# Designing a minibinder against MocA

The target is MocA, a CTP:molybdopterin cytidylyltransferase from Actinomycetota; the sequence used may be one domain of the protein.

Target sequence: MDVTGLVLAAGEPVGAGGPYALRRTDDGTPWLDIACTALRDAGCREVIVVLGAGADAAMALVPRGALPVVATDWRGGQAAALRVGLAAAATSSADAVLLTLVNVPEQTATACRQVLGAAVDDPRGTLARAHYDGKAGHPVLAGRDHWGDIAATVVGDMGIGDYLETHLTADVDCTDLGGGKVVEE

Starting binder, 94 residues: MKKISKEEVKEKVEEIANFLSSWLVFFAERDDEFSKRAFKVFLKANVSQLKGVDKVEVLDLLIELMEEEAKEDPRYNELLEIVKEVREEVKKKE

Predicted structure:
């Protein structure tokens, strides 16, 4: 199967924490690098990074070999960034996207491979997501057959998780594989 | 509730074209096949999401802006050809 990695990196917290795309771990590793590496090491042929908040500075942090897309309407909310990301994936022949957020700095290739395993029999038709102790998390796999419906359904600050709550989705146990924590500060 | 003015539509088209053109330097610096692909993906994704404006008009204005840049920097010539290709693809779907 041909899977495109998708990193949503357009957001920022309500408070003073600043754009997530500019964040680094305590040892200085950019969160963008972690997200892109996890997706590529799991087997995504290419990785798209959707930028918004802080994009001028964040462009330099996008790893070589990842495809940066600055969304013109990123201030319109999470749904705008997701739609642009799916539109970018649609320029290729990819069967599915494997989606994570830049603000999941503990994301691992191991969790990404686990979720990819749910799509091997029907890559274009599968919706799957990581679960961590019964809580939905990242990454999310969305087969190409769903992209049009996702794009037509999400609005405002809806993310892909809101879409999945109302659709048949495979829950993939990733407990203890890393990536169960979303930073929102 | 008046008609949307011709000037308001023109301002939105200019705003979008200027936004797209502001990223050219990041794609032109590498002058390689990957950077050209990245630019094409960036351009097609954003153009596909435009609402309330004529996509061909946005691309025509972007071409005009880039023709000025290309006079000074030949690296923009290949990016300009990509915009022209995308413009033709969009026009055919209309």
């Amino acid at each position: 199967m041909d899977v495109t990695g998708l990193v949503l990196a357009a957001g920022e917290p309500v408070g003073a924490g600043g754009p997530y795309a500019l964040r680094r771990t305590d040892d200085g590793t950019p969160w963008l690098d972690i997200a892109c590496t996890a997706l590529r090491d799991a087997g995504c042929r290419e990785v798209i990074v959707v930028l918004g908040a802080g994009a001028d500075a964040a462009m330099a942090l996008v790893p070589r070999g990842a495809l940066p897309v600055v969304a013109t309407d990123w201030r319109g909310g999470q749904a705008a960034a997701l739609r642009v990301g799916l539109a970018a994936a649609a320029t290729s022949s990819a069967d599915a996207v494997l989606l994570t957020l830049v603000n999941v700095p503990e994301q691992t290739a191991t969790a990404c491979r686990q979720v990819l395993g749910a799509a091997v029999d029907d890559p274009r038709g599968t919706l799957a997501r990581a679960h961590y102790d019964g809580k939905a998390g990242h990454p999310v796999l969305a087969g190409r057959d769903h992209w049009g419906d996702i794009a037509a359904t999400v609005v405002g600050d809806m993310g892909i998780g809101d879409y999945l709550e109302t659709h048949l989705t495979a829950d993939v146990d990733c407990t203890d594989l890393g990536g169960g924590k979303v930073v929102e500060e | 509730m008046k008609k949307i003015s011709k000037e308001e539509v023109k301002e939105k088209v200019e705003e979008i074209a200027n936004f797209l053109s502001s990223w050219l330097v990041f794609f032109a610096e590498r002058d390689d096949e990957f950077s050209k692909r990245a630019f094409k993906v960036f351009l097609k994704a954003n153009v596909s999401q435009l609402k309330g404006v004529d996509k061909v008009e946005v691309l025509d204005l972007l071409i005009e802006l880039m023709e000025e840049e290309a006079k000074e920097d030949p690296r923009y010539n290949e990016l300009l050809e990509i915009v022209k290709e995308v413009r033709e693809e969009v026009k055919k779907k209309e």

The site centres on the target strand from Leu67 to Val70 and the loops at either end. Target helices flank it, one carrying Ala55, Asp56 and Met59, another Arg83, Val84, Ala87, Ala88 and Thr91. The binder meets this surface mainly with its first helix (including positions 19 to 30) and its second (including 34 to 49).

All structures and outcomes here are computed predictions, and none has been checked by experiment. Each variant is compared with its parent, the best design so far, and its mutations, always in the binder, carry forward only if it is predicted to do better.

## Tyrosine in place of Phe19, asparagine in place of Phe34, methionine in place of Val41

Phe19 rests on target Val70, Ala71 and Thr72, Phe34 on target Gly65 to Leu67, and Val41 on target Ala88. The variant shows a predicted loss of affinity.

Tyr19 keeps only Thr72. Asn34 touches Leu67 and hydrogen-bonds to the backbone of target Arg64, while Met41 leaves Ala88 for target Ile48 and Leu67. Reduced nonpolar packing may be the cost, though no single mutation can be blamed.

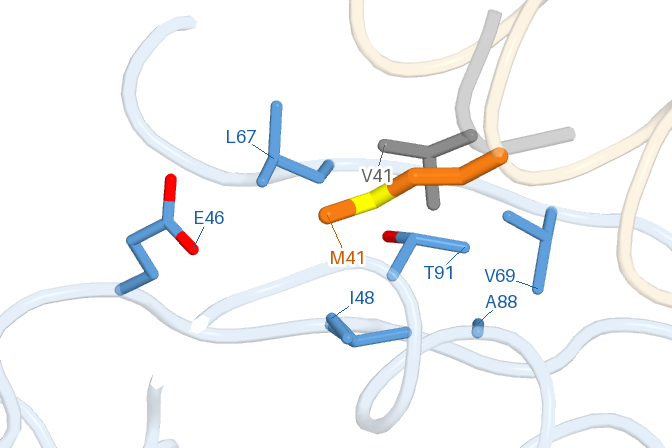
Methionine in place of Val41 near target Ile48, Leu67 and Ala88, with the old side chain gray, the new one orange and target residues blue. Here and below, any dashes link polar atoms that lie close in one sampled model; the discussion ignores those that don't recur across predictions.

## Methionine in place of Phe27, valine in place of Arg30, tyrosine in place of Ala38

Phe27 grazes target Pro68, Ala38 grazes target Leu67 and Pro68, and Arg30 sits near the like-charged target Arg64. My read is a probable drop in predicted affinity.

Met27 and Val30 make no lasting contact. Tyr38 packs against Leu67 and Pro68 and bonds to the Pro68 backbone, but the binder shifts and Phe19 loses its contacts. The larger residue at 38 may gain locally while displacing the rest.

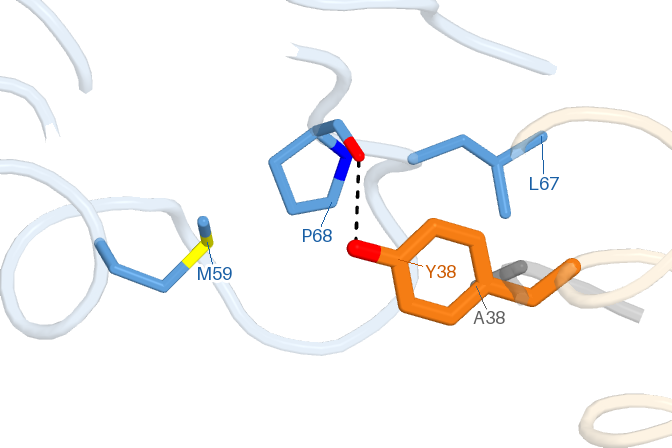
Tyrosine in place of Ala38, with target Met59, Leu67 and Pro68.

## Tyrosine in place of Leu20 and Phe42, alanine in place of Ser48, asparagine in place of Gln49

Leu20 and Ser48 only brush target Thr72 and Ala87, respectively. Phe42 covers target Val69 and Val70, and Gln49 lies against target Arg83 and Val84. Relative to the parent, the modelled association is essentially unaltered.

Tyr42 covers Val70 and Thr72, Asn49 hydrogen-bonds to target Asp73 and Arg83, and Tyr20 and Ala48 make no steady contact. Binder Trp23 loses target Ala55 and Asp56, so gains and losses may cancel.

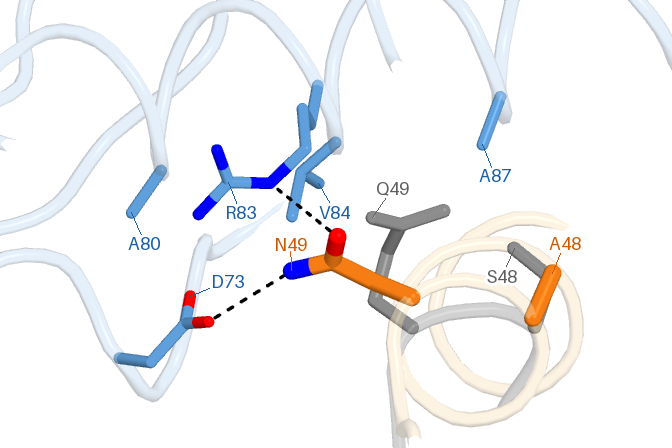
Asparagine in place of Gln49 and alanine in place of Ser48, with target Asp73, Arg83, Val84 and Ala87.

## Tryptophan in place of Phe19, methionine in place of Phe27, lysine in place of Ala38, arginine in place of Lys44

Phe19 spans target Val70 to Thr72, Phe27 and Ala38 sit lightly by target Pro68, and Lys44 leans on target Thr91. Carrying these mutations, the binder is predicted to bind far worse than the parent.

Trp19 retains Val70 and Thr72, Met27 meets Pro68, Lys38 meets target Leu67, and Arg44 lets go of Thr91. The binder shifts again. Extra bulk at 19 or 38, or a charge against nonpolar Leu67, could be responsible.

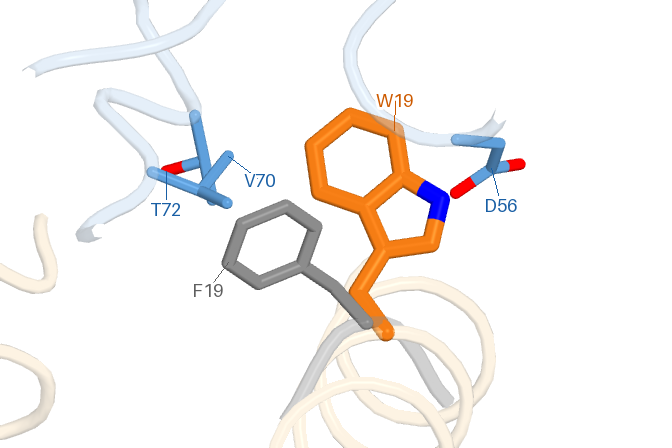
Tryptophan in place of Phe19 near target Asp56, Val70 and Thr72, with the old binder overlaid on the new pose.

## Alanine in place of Trp23, tyrosine in place of Phe34, arginine in place of Gln49

Trp23 bridges target Ala55, Asp56, Met59 and Val70. Phe34 covers target Gly65 to Leu67, and Gln49 touches target Arg83 and Val84. This variant is expected to bind the target far worse.

No reliable placement emerges, so there are no new contacts to read. Plausibly, alanine leaves a hollow where the large ring lay, and Arg49 repels Arg83.

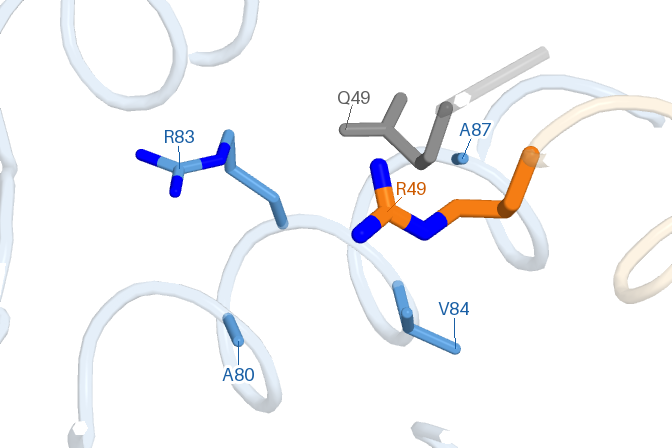
Arginine in place of Gln49, with target Arg83, Val84 and Ala87.

## Tyrosine in place of Trp23 and Phe42, asparagine in place of Phe34, threonine in place of Gln49

Trp23, Phe34 and Gln49 start with the contacts just described, and Phe42 lies on target Val69 and Val70. The predicted outcome for binding is an improvement, and this variant becomes the parent.

Tyr23 preserves the tryptophan's packing and adds a hydrogen bond to target Asp56. Tyr42 keeps both valines, Thr49 keeps target Val84, and Asn34 only skims target Gly65. Binder Arg30 also escapes its close approach to target Arg64. A ring with a polar tip seems well suited to the mixed surface at 23, but the credit belongs to all four mutations together.

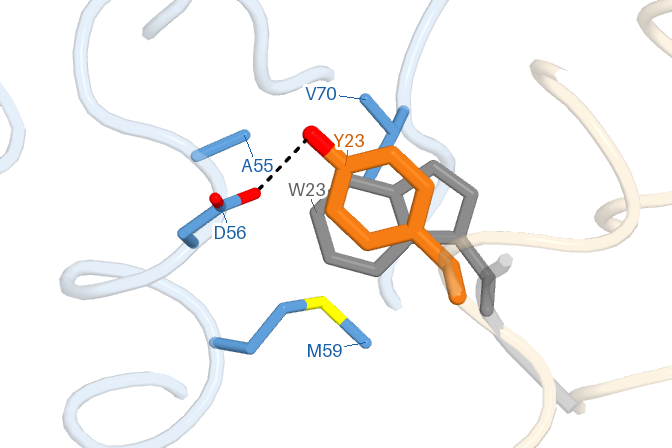
Tyrosine in place of Trp23, with target Ala55, Asp56, Met59 and Val70.

## Serine in place of Asp31, tyrosine in place of Arg37, alanine in place of Val41, valine in place of Tyr42

Asp31 brushes target Arg64, and Arg37 forms a salt bridge with target Glu46. Val41 touches target Ala88, and Tyr42 target Val69 and Val70. The variant brings a large predicted loss of affinity.

The binder cannot be placed with confidence. Removing the positive charge while shrinking two packing residues probably strips too much from the second helix.

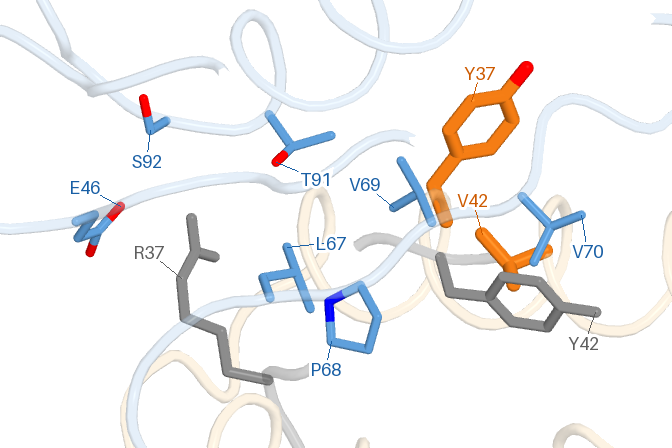
Valine in place of Tyr42 and tyrosine in place of Arg37, with target Glu46, Leu67, Val69 and Val70.

## Lysine in place of Arg37, glutamate in place of Tyr42, arginine in place of Lys44 and Ala45

Arg37 pairs with target Glu46, Tyr42 covers target Val69 and Val70, Lys44 grazes target Thr91, and Ala45 nestles against target Ala87 and Ala88. I read the prediction as a steep fall in affinity.

Again the pose is uncertain. Glutamate would put a charge on the valines, and arginine probably cannot fit where alanine meets alanine.

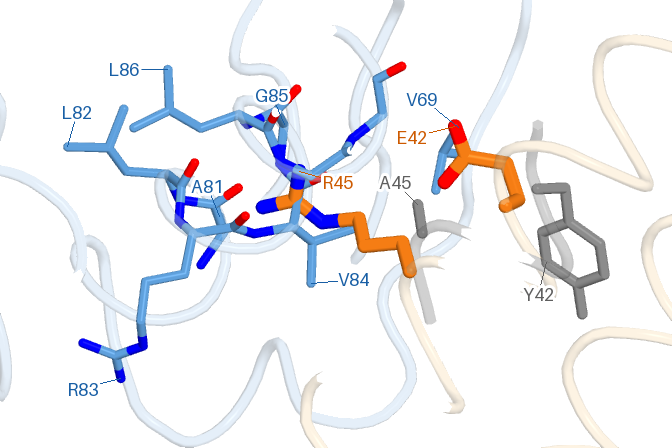
Arginine in place of Ala45 and glutamate in place of Tyr42 near target Val69, Ala87 and Ala88, with the variant overlaid on the parent's pose.

## Glycine in place of Tyr23, asparagine in place of Asp31, alanine in place of Val41

Tyr23 packs from target Ala55 across to Val70 and bonds to target Asp56. Asp31 skims target Arg64, and Val41 meets target Ala88. Relative to the parent, the computed association is greatly weakened.

No dependable pose is found. Glycine removes a whole side chain and tends to destabilize helices, making it a likely contributor, alongside the smaller residue at 41.

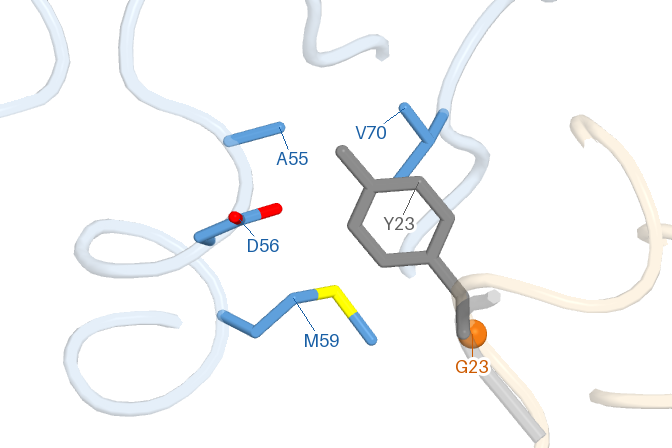
Glycine in place of Tyr23 near target Ala55, Asp56, Met59 and Val70, with the variant overlaid on the parent's pose.

## Histidine in place of Tyr23 and Ala38, serine in place of Asn46

Tyr23 links the target's Met59 helix to Val70, and Ala38 lies lightly on target Leu67 and Pro68. Asn46 hydrogen-bonds to the target backbone at Val70 and Thr72. With these mutations, the binder is predicted to bind much worse than the parent.

His23 keeps the Asp56 bond but loses Val70. His38 touches Leu67 and bonds to target Glu46, and Ser46 holds only the Val70 backbone. The new bond apparently cannot offset thinner contact along the strand and its loop.

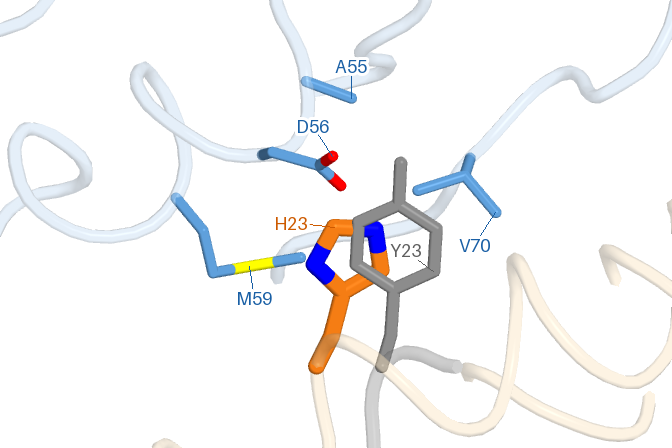
Histidine in place of Tyr23, with target Ala55, Asp56, Met59 and Val70.

## Tyrosine in place of Phe19, leucine in place of Tyr23, methionine in place of Phe27

Phe19 covers target Val70 to Thr72, Tyr23 touches target Ala55, Asp56, Met59 and Val70, and Phe27 touches target Met59 and Pro68. This variant is expected to bind about as well, so the parent stays.

Tyr19 holds Val70 and Thr72, Leu23 only Met59, and Met27 nothing steadily. Neighbours seem to compensate: binder Ser22 bonds to Asp56 and touches Met59, while binder Phe26 reaches Pro68. Position 23 can evidently do without a ring in this setting.

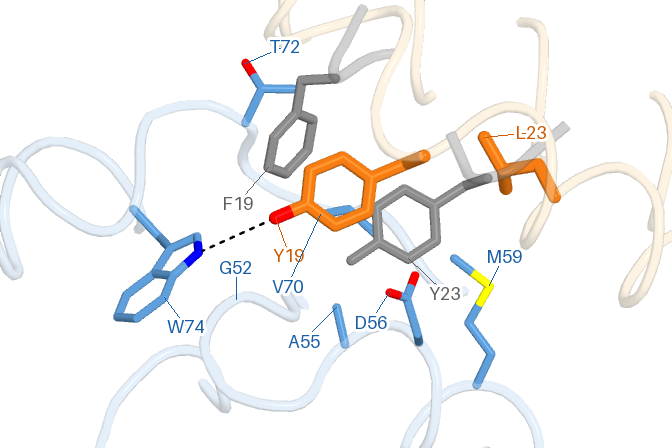
Tyrosine in place of Phe19 and leucine in place of Tyr23 near target Asp56, Met59, Val70 and Thr72, with the old binder overlaid on the new pose.

## Phenylalanine in place of Arg30, glutamate in place of Asp32, valine in place of Asn46

Arg30 bonds to the backbone of target Ala66, Asp32 pairs with target Arg64, and Asn46 bonds to the backbone of target Val70 and Thr72. The modelled outcome for binding is a decline.

Phe30 leans on Arg64, Glu32 drops the salt bridge, and Val46 merely packs on Thr72. Each mutation gives up a polar interaction, which probably explains the result.

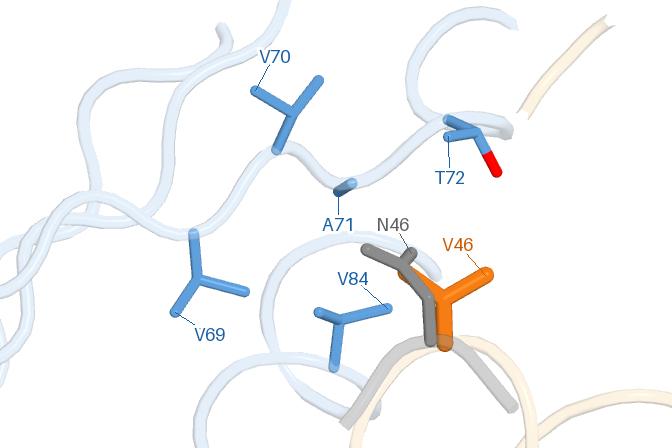
Valine in place of Asn46, with target Val70, Ala71 and Thr72.

## Aspartate in place of Glu15, lysine in place of Arg37, alanine in place of Ser48

Glu15 has no lasting contact, Arg37 pairs with target Glu46, and Ser48 brushes target Ala87. The variant shows a predicted gain in affinity and becomes the parent.

Lys37 keeps the salt bridge and also packs on target Leu67. Asp15 grazes target Thr72, and Ala48 still brushes Ala87. Elsewhere, binder Ser22 bonds to target Asp56, and Tyr23 to the target backbone at Pro68 and Val70. These adjustments may help, as may alanine's preference for helices, but their effects are not separated.

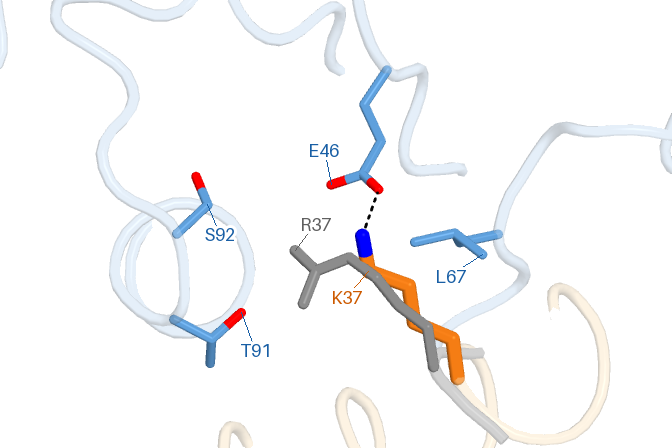
Lysine in place of Arg37, with target Glu46, Leu67 and Thr91.

## Leucine in place of Phe19 and Ala38, glutamine in place of Arg30, glutamate in place of Tyr42

Phe19 and Tyr42 both cover target Val70 and Thr72. Ala38 now packs on target Leu67 and Pro68, and Arg30 bonds to the backbone of target Met59 and Val62. My reading of the prediction is a major loss of affinity.

The binder finds no convincing position. Losing both rings over Val70, with a charge replacing one, is a plausible cause, as is crowding at 38.

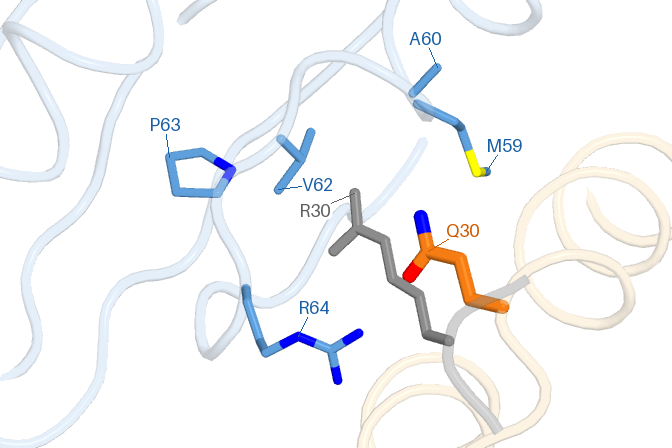
Glutamine in place of Arg30 near target Met59, Val62 and Arg64, with the variant overlaid on the parent's pose.

## Lysine in place of Val25, methionine in place of Val41, tyrosine in place of Val90

Val25 and Val90 make no steady target contact, while Val41 touches target Val69 and Ala88. Relative to the parent, the predicted association is about the same, and the mutations are not kept.

Lys25 and Tyr90 remain clear of the target. Met41 keeps the valine's contacts and adds target Ile48 and Leu67. There seems to be room for a longer nonpolar side chain, but more contact does not guarantee a gain.

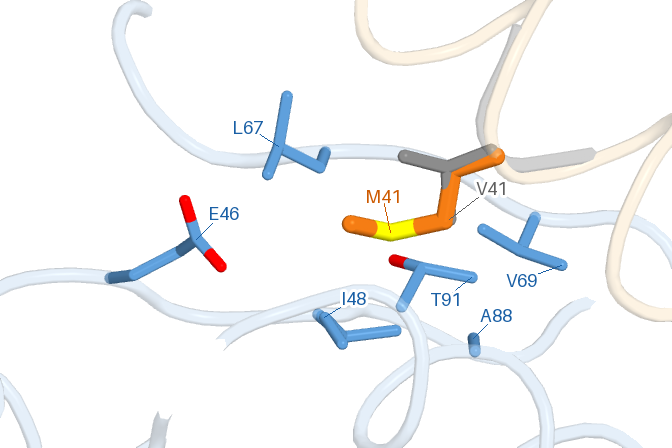
Methionine in place of Val41, with target Ile48, Leu67, Val69 and Ala88.

## Methionine in place of Phe19, leucine in place of Ala38, serine in place of Tyr42, valine in place of Thr49

Phe19 and Tyr42 lie on target Val70 and Thr72, Ala38 on target Leu67 and Pro68, and Thr49 on target Arg83 and Val84. Carrying these mutations, the binder is expected to bind far worse than the parent.

Met19, Leu38 and Val49 keep the same partners, and Ser42 touches target Val69 and bonds to the Val70 backbone. Binder Asn34 loses its contacts, and Lys37 leaves Leu67. These changes hardly explain so large a drop; the missing rings may matter.

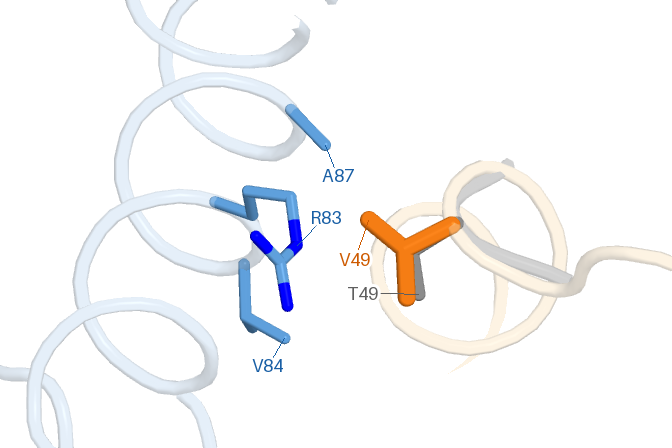
Valine in place of Thr49, with target Arg83, Val84 and Ala87.

## Alanine in place of Val41, histidine in place of Asn46, phenylalanine in place of Lys51

Val41 meets target Val69 and Ala88, Asn46 hydrogen-bonds to target Val70 and Thr72, and Lys51 has no steady partner. This variant is predicted to bind much worse.

Its placement is unresolved. Histidine probably cannot reproduce the amide's bonding geometry, and alanine offers less packing.

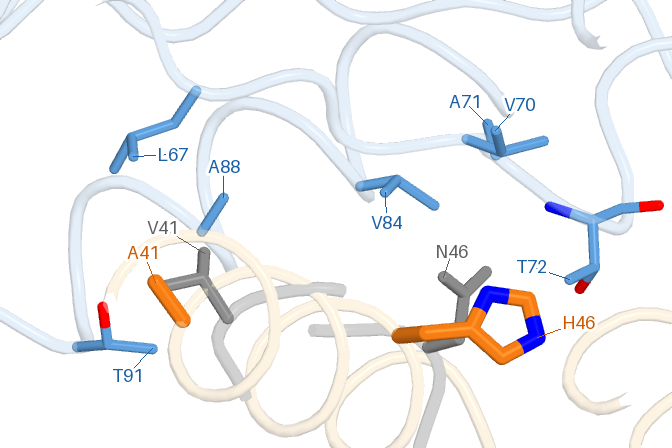
Histidine in place of Asn46 and alanine in place of Val41 near target Val70, Thr72 and Ala88, with the variant overlaid on the parent's pose.

## Tyrosine in place of Asp15, leucine in place of Phe19, valine in place of Tyr23, histidine in place of Asn46

Asp15 grazes target Thr72, and Tyr23 touches target Met59. Phe19, Tyr23 and Asn46 all engage target Val70, through packing or backbone bonds. The computed outcome for binding is a sharp decline.

No trustworthy pose results, perhaps because both helices lose their grip around Val70 at once.

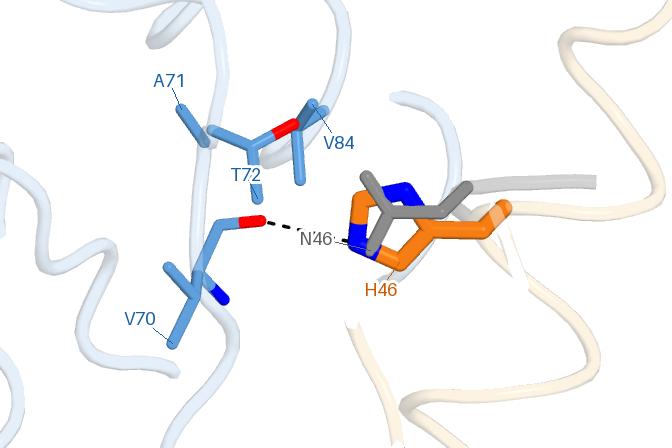
Histidine in place of Asn46, with target Val70, Ala71 and Thr72.

## The resulting design

The best design carries Asp15, Tyr23, Asn34, Lys37, Tyr42, Ala48 and Thr49. It is predicted to bind better than the starting binder, and its modelled interface is a confident one.

Final sequence: MKKISKEEVKEKVEDIANFLSSYLVFFAERDDENSKKAFKVYLKANVATLKGVDKVEVLDLLIELMEEEAKEDPRYNELLEIVKEVREEVKKKE

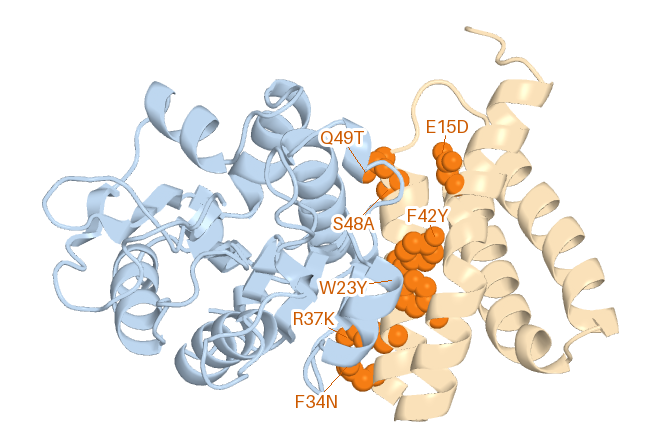
The final complex, with the target pale blue, the binder pale orange and side chains that differ from the start as orange spheres.

## What this target wants from a binder

The predictions favor a binder built around target Val70. Use aromatic rings at binder positions 19 and 42 to cover it, and asparagine at 46 to bond to the target backbone there and at Thr72. At 23, tyrosine combines packing on target Met59 with hydrogen bonding, although tryptophan and leucine also appear workable.

Alanine is favored at binder positions 38 and 45, where the surfaces approach closely, and valine or methionine at 41. Around this core, the preferred design has lysine at 37 for target Glu46, aspartate at 32 for target Arg64, arginine at 30 for the target backbone, and small polar residues at 34 and 49.

The predictions discourage small side chains at 23, 41 or 42, a charge at 42, bulk at 38 or 45, and any of the tested replacements for Asn46. Because mutations always came in groups, these preferences are inferences from recurring patterns, and some rest on a single variant.